Researcher: The target is a transcriptional regulatory protein from Carnobacteriaceae.

Target sequence: MVYHVLIVEDDPMVLSINRRYLEKIPGFIVSGTCGSFDEAIRLTSKHTYDLLLVDVNIQGKSGLDLIRALRKRDYPADLIMITAAGEQEAIRIGLQCGIVDYILKPFQFKRFEKSIEAFVQRQELLNSRKPITQKQLDQFRSLDKQPEEKDNDAIDKGLTPSTLTMIMACIDQQKGDFTVNDITSLANLSHVSVRKYLRYLEDKQVIEMRLEYGTVGRPTAFYRKK

Starting binder: MLEKIASDLLKILLRIQKYNDKYTKRLKNAIKILIIQIMVDGSSIEDIKELYRLMVQYLRKNRSKFPDSMDPIIQELIDIYKENFGDIQ

Structure prediction before any mutation:
Amino acid sequence: MVYHVLIVEDDPMVLSINRRYLEKIPGFIVSGTCGSFDEAIRLTSKHTYDLLLVDVNIQGKSGLDLIRALRKRDYPADLIMITAAGEQEAIRIGLQCGIVDYILKPFQFKRFEKSIEAFVQRQELLNSRKPITQKQLDQFRSLDKQPEEKDNDAIDKGLTPSTLTMIMACIDQQKGDFTVNDITSLANLSHVSVRKYLRYLEDKQVIEMRLEYGTVGRPTAFYRKK
Amino acid sequence: MLEKIASDLLKILLRIQKYNDKYTKRLKNAIKILIIQIMVDGSSIEDIKELYRLMVQYLRKNRSKFPDSMDPIIQELIDIYKENFGDIQ
């Protein structure tokens, strides 16, 4: 079975990455691309796609409006949202619309592949003629929770440019003060590793740290972008 | 070659963190994409050249919309492309 994908993205560089990543995965064809809400509406009115990759921001319009329009029409495609930092309202609304996954930019192939796997598993579960079991439903919900696994091994001997870049992307997703825990959750890195990179970024004047004292216990270190 | 490009891009990325206009924010993302493609995903030289070319196109199309102080940095990014990949369209 071959799945047909529409990519809705106005940034040619992000579009190129999404296409390349999808083409690495057997069973998928990029059947359409567009950079605007109006074109996406036109294409989905004339064509059937199995999956849409939708950027939250399309030429200053919300990709969420596209999702709402498609859901109003009961358009049968599944959706993966791709977003930049600071789009918490988009995340909330996307979850309410039953999207397959939510990917933050910039991302690497492994994260993209996991979203595609979630789509395939959803398709296989829902297209099965067998009754859906409680175990399958619980497994389905687990896939929606969060990426897990690995990459704690990515940081060994000092700082690497790739990891520094990923941590900077995670920091860009923060809307104010953040802690080491906020970054470890997003970057899937150890606390020790994240502290090294935050110290480096503080030394470079990219972020600043302050201590906040509670009534008991040790002070909490908070960071923010300068 | 590619490792040096990633190193140069990272240095520029650190220098432009203070800019928060929408054009520089998009540039920061493009630079991050290039570094990830070079260092994490192991993309071919041909793929990196094409991605960087798209960033150069964005820079040239929108050059007047960046803060004035960004102009030397924009030129630096274009020069890195020319030096490593040759002609620009």

All structures here, and all verdicts on whether binding rises, falls or holds, are computed rather than measured.

The first trial makes the swaps Q17→L and A30→S in the binder. Q17 rests against the target's M168 and V206, and A30 against its M13. What happens?

Modeller: The pair is predicted to weaken binding sharply. No reliable bound arrangement emerges, so there are no new contacts to explain it. Serine may suit a methionine neighbour poorly, but either swap could be responsible.

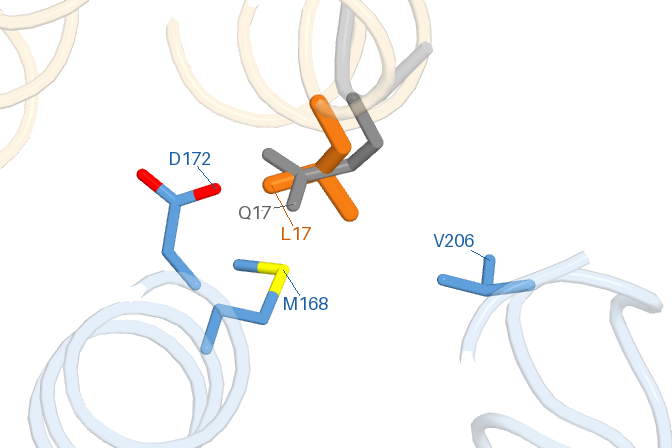
Binder swap Q17→L near target M168, D172 and V206, with the old side chain gray, the new one orange and target residues blue. Throughout, dashed lines are the polar contacts of just the one model drawn; the text follows the consensus of the predictions, so the two can differ.

Researcher: From the starting binder again, what about Q17→F with Y58→Q? Y58, in the third helix, has no lasting target contact.

Modeller: Together they are predicted to weaken binding. F17 reaches target M168, I171, D172, V206 and K225, and Q58 meets P12. However, binder R26 loses its salt bridge to target D11, and A30 leaves target M13. Those losses may outweigh the gains.

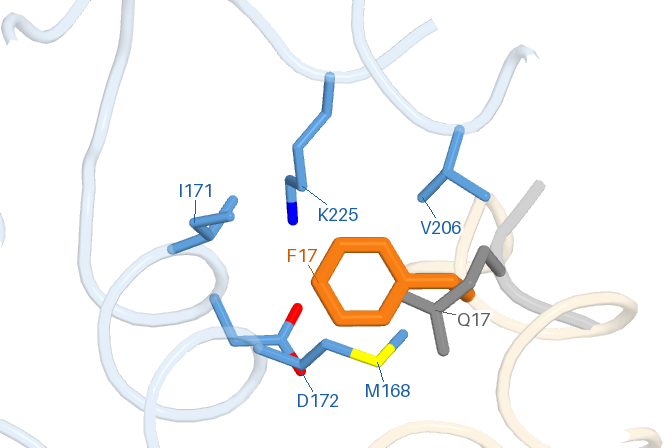
Q17→F beside target M168, I171, D172, V206 and K225.

Researcher: Next come A6→M, N20→D and M39→E. Of the old residues, only M39 holds a contact, with target S162.

Modeller: This set is predicted to strengthen binding, and it becomes the parent sequence, the design that further swaps build on. E39 lies against target Y200, M6 grazes Y200 and K204, and D20 has no stable partner. These modest contacts do not reveal which swap helps.

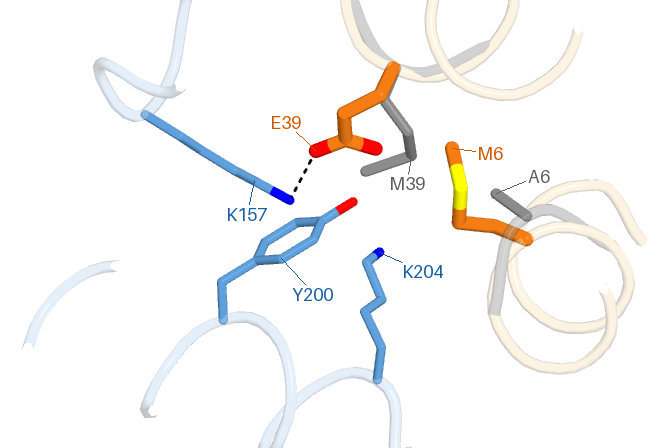
M39→E and A6→M with target K157, Y200 and K204.

Researcher: How do L10→Q, I36→P and E39→D fare? In the parent sequence, L10 meets target L164, M168, Y200 and K204; I36 meets P106, F107, Q108 and P161; and E39 meets Y200.

Modeller: They are predicted to weaken binding greatly, and no convincing complex forms. Proline probably disrupts the second helix, while glutamine puts a polar group on a largely greasy patch. The shorter acid's part is unclear.

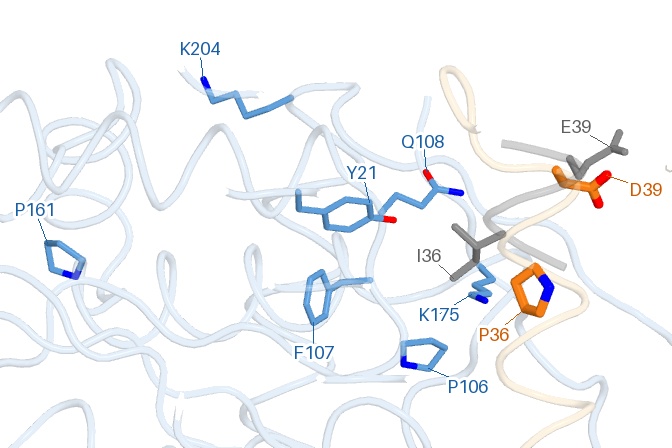
I36→P and E39→D with target residues including P106, F107, Q108 and P161.

Researcher: And L10→K with I36→H, replacing the same leucine and isoleucine?

Modeller: That too is predicted to weaken binding. The binder shifts, K10 finds no consistent partner, and H36 keeps only target P106. Binder L13 and K32 also lose target M168 and T165, respectively. Charged or polar groups seem poor substitutes for these hydrophobic side chains.

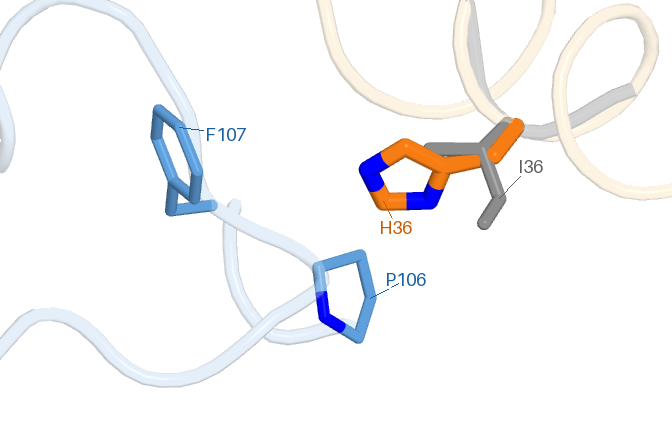
I36→H beside target P106 and F107.

Researcher: Now I36→R and L54→I. I36 still lies by the target's P106 to Q108 loop and P161, while L54 touches target P12.

Modeller: The swaps are predicted to weaken binding severely, leaving no dependable docking. Arginine's charge may be hard to accommodate between those rings, though isoleucine's branching near the backbone could also disturb the third helix.

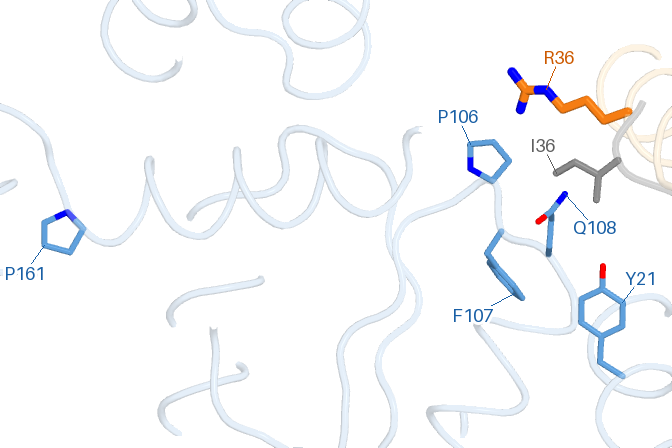
I36→R among target Y21, P106, F107, Q108 and P161.

Researcher: What of E39→I and L54→Q, at the contacts with target Y200 and P12, respectively?

Modeller: Again the change is predicted to weaken binding by a wide margin, and the binder's placement is uncertain. Losing the acid at 39 or the hydrocarbon at 54 could each be the cause.

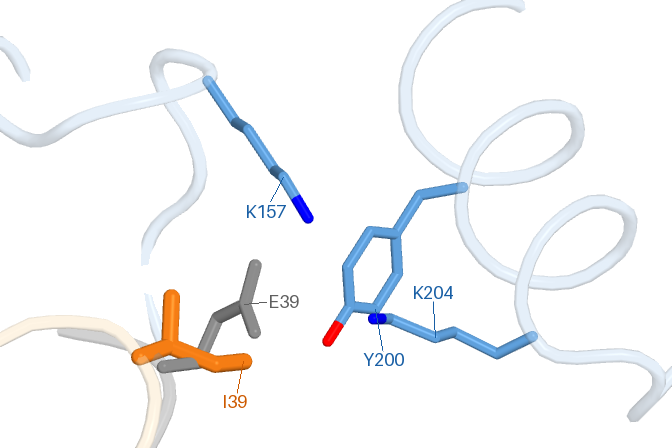
E39→I with target K157, Y200 and K204.

Researcher: The next trial pairs K11→Y with L51→E. K11 touches target Q205 and V206, and L51 sits against M13, I17 and R20.

Modeller: This pairing is predicted to weaken binding drastically, with no trustworthy complex. Glutamate might pair with target R20, but placing a charge against M13 and I17 is probably costly. The tyrosine's effect cannot be separated out.

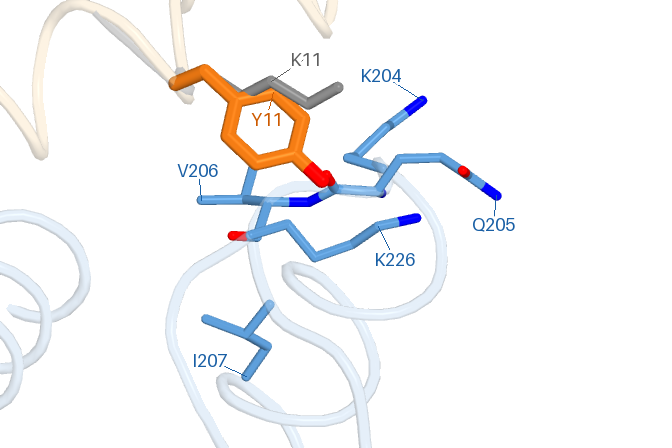
K11→Y near target K204, Q205, V206, I207 and K226.

Researcher: Suppose we take S7→D, L10→Y and L51→W. S7 hydrogen bonds to the backbone of target K204, and the leucines occupy their patches around target L164 and M13.

Modeller: The three are predicted to weaken binding. W51 keeps the leucine's partners and adds a hydrogen bond to target S16, but the binder moves, D7 only skims target R195, and Y10 has no lasting contact. The first helix appears to lose its grip, with L13 also leaving target M168.

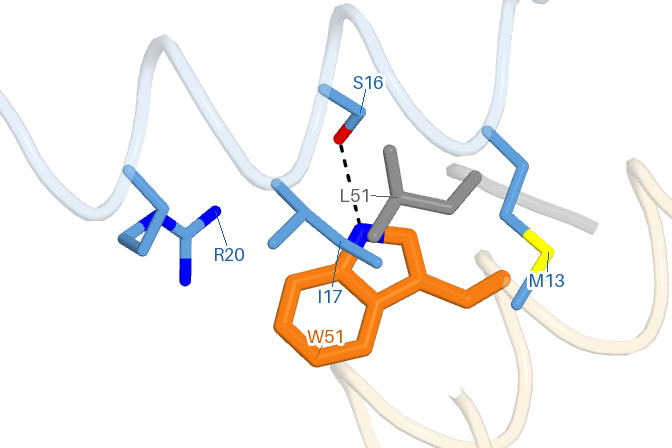
L51→W against target M13, S16, I17 and R20.

Researcher: What does I33→F do alone? I33, in the second helix, touches target M13 and I17.

Modeller: It is predicted to strengthen binding and joins the parent sequence. F33 gives up M13 but keeps I17 and reaches V14, K105, P106 and F107. The larger ring likely fills the hydrophobic space between that target helix and loop. With only one swap, the credit is clear.

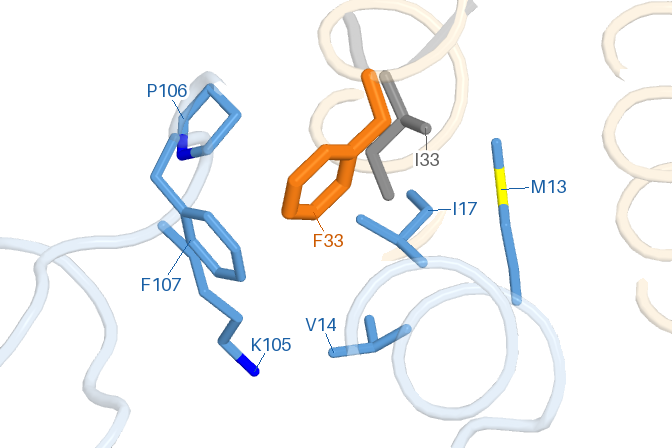
I33→F among target M13, V14, I17, K105, P106 and F107.

Researcher: Then E39→I, V40→S and L54→T? Here E39 has no regular partner, V40 leans on target Q108, and L54 on P12 and M13.

Modeller: These are predicted to weaken binding substantially. I39 meets target S162 and T54 keeps both neighbours, but S40 scarcely reaches Q108. The binder shifts, I36 loses target F107, and D41 loses its hydrogen bond to target Y21. The second helix seems less well seated, though no single swap can be blamed.

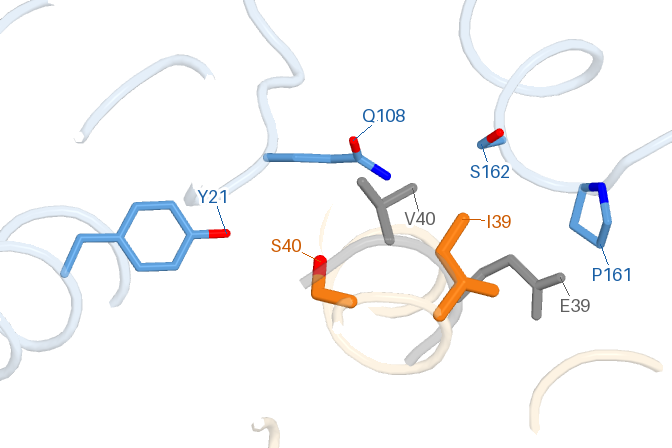
E39→I and V40→S with target Y21, Q108, P161 and S162.

Researcher: Q17→F returns, now with K32→M. Q17 currently touches target M168, and K32 touches P106 and T165.

Modeller: This combination is predicted to strengthen binding, so both enter the parent sequence. F17 covers target M168, I171, D172, V206 and K225, and its backbone hydrogen bonds to K225. M32 adds M168 and A169 to the lysine's partners. Salt bridges link binder D20 to target K225 and binder K28 to target D172, although D20 also nears that like-charged D172. Fuller hydrophobic cover of M168 may explain the gain. Since F17 was in a losing pair earlier, its surroundings apparently matter.

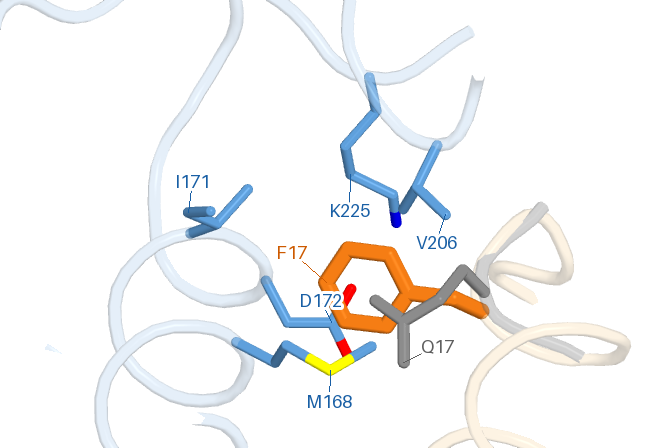
Q17→F with target M168, I171, D172, V206 and K225.

Researcher: How about N29→T and Q37→L? N29 brushes target K105 and P106, while Q37 hydrogen bonds to target Y21.

Modeller: They are predicted to strengthen binding and are carried forward. L37 trades the hydrogen bond for nonpolar contact with target I17 and Y21, and T29 just reaches V14. Binder R26 gains a salt bridge to target D10, while L54 leaves target P12 and M13. Leucine's fit is a plausible reason, but it is not isolated.

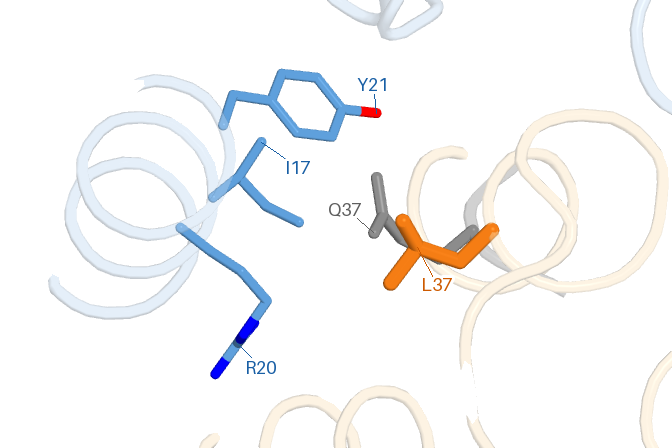
Q37→L beside target I17, R20 and Y21.

Researcher: Next are Y58→Q and I74→V. Y58 now touches target M13, and I74, in the fourth helix, has no persistent target contact.

Modeller: Predicted binding stays about level, and the parent sequence stands. Q58 meets target P12, while V74 remains without a partner. Gains and losses elsewhere seem to cancel. Glutamine at 58 therefore looks tolerable here, despite its place in an earlier losing pair.

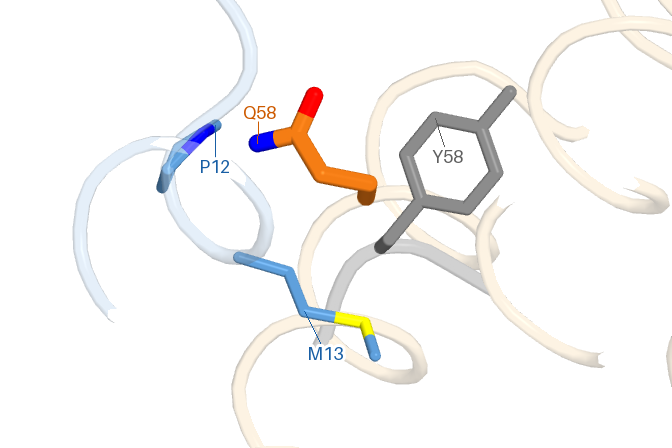
Y58→Q near target P12 and M13.

Researcher: And L37→M by itself, where leucine lies on target I17 and Y21?

Modeller: It is predicted to leave binding essentially unchanged, so leucine stays. M37 only grazes target Y21, but other contacts appear, including a salt bridge from binder D47 to target K24. These may compensate, and the snug fit of L37 seems dispensable.

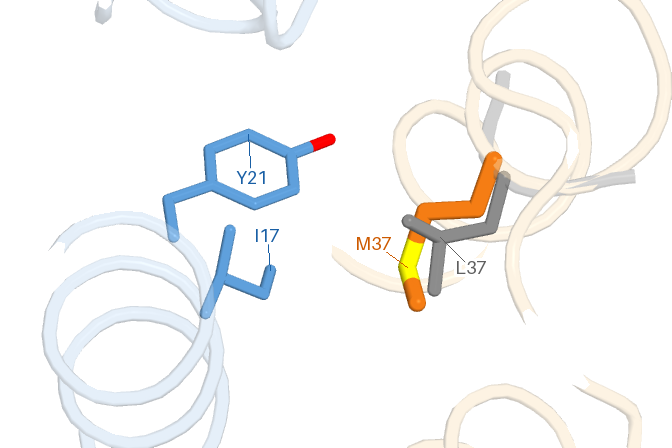
L37→M beside target I17 and Y21.

Researcher: What about V40→I with M55→Y? V40 touches target Q108, and M55 touches target M13.

Modeller: The two are predicted to weaken binding. I40 adds target S162 and Y55 keeps M13, yet binder F17 loses its hydrogen bond to target K225, I36 leaves F107, and Y58 leaves M13. The extra bulk may nudge neighbours out of place.

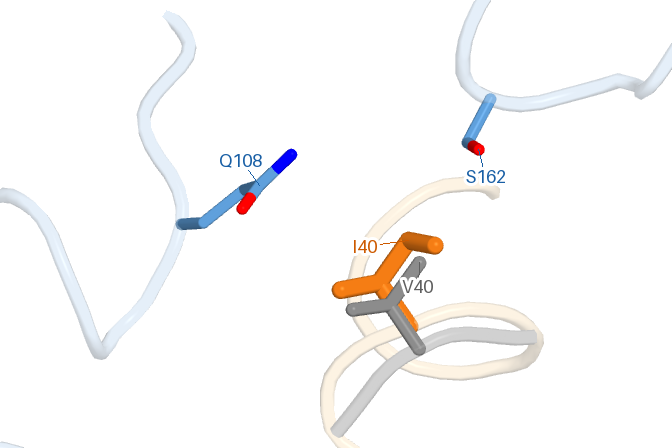
V40→I with target Q108 and S162.

Researcher: Which design comes out best overall?

Modeller: The one carrying A6→M, Q17→F, N20→D, N29→T, K32→M, I33→F, Q37→L and M39→E. Together these are predicted to strengthen binding greatly over the start, with a confidently modelled interface.

Final binder: MLEKIMSDLLKILLRIFKYDDKYTKRLKTAIMFLIILIEVDGSSIEDIKELYRLMVQYLRKNRSKFPDSMDPIIQELIDIYKENFGDIQ

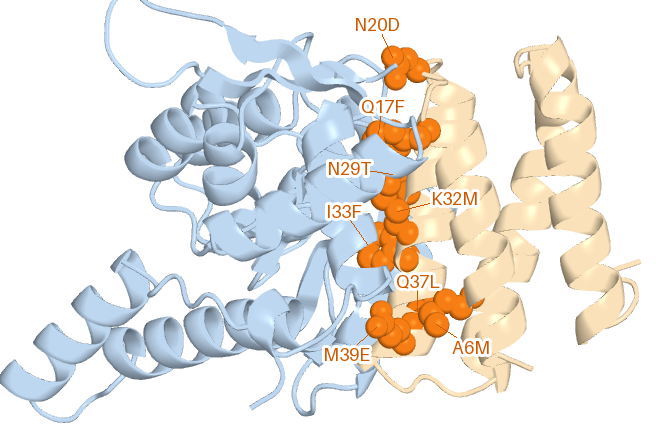
The whole final complex, with the target pale blue, the binder pale orange and side chains that differ from the start as orange spheres.

Researcher: So what does this target want from a binder?

Modeller: The predictions favor hydrophobic cover of two regions. Binder L10, L13, L14, F17 and M32 cover the target surface from P161 and L164 to M168 and V206. Binder F33, I36, L37 and L51 spread over target M13, I17, Y21 and the P106 to Q108 loop. An aromatic ring at 33 has the cleanest support, and 37 accepts leucine or methionine.

Polar links complete the interface: binder D20, R26, K28 and D47 pair with target K225, D10, D172 and R20, respectively, while binder E39 and D41 hydrogen bond to target S162 and to Y21 and the F109 backbone.

The predictions argue against polar or charged residues at binder 10, 36 and 51, and proline in the second helix. Every trial replacing V40, E39 or L54 also fares worse. All those swaps come in groups, so they are cautions rather than individual verdicts.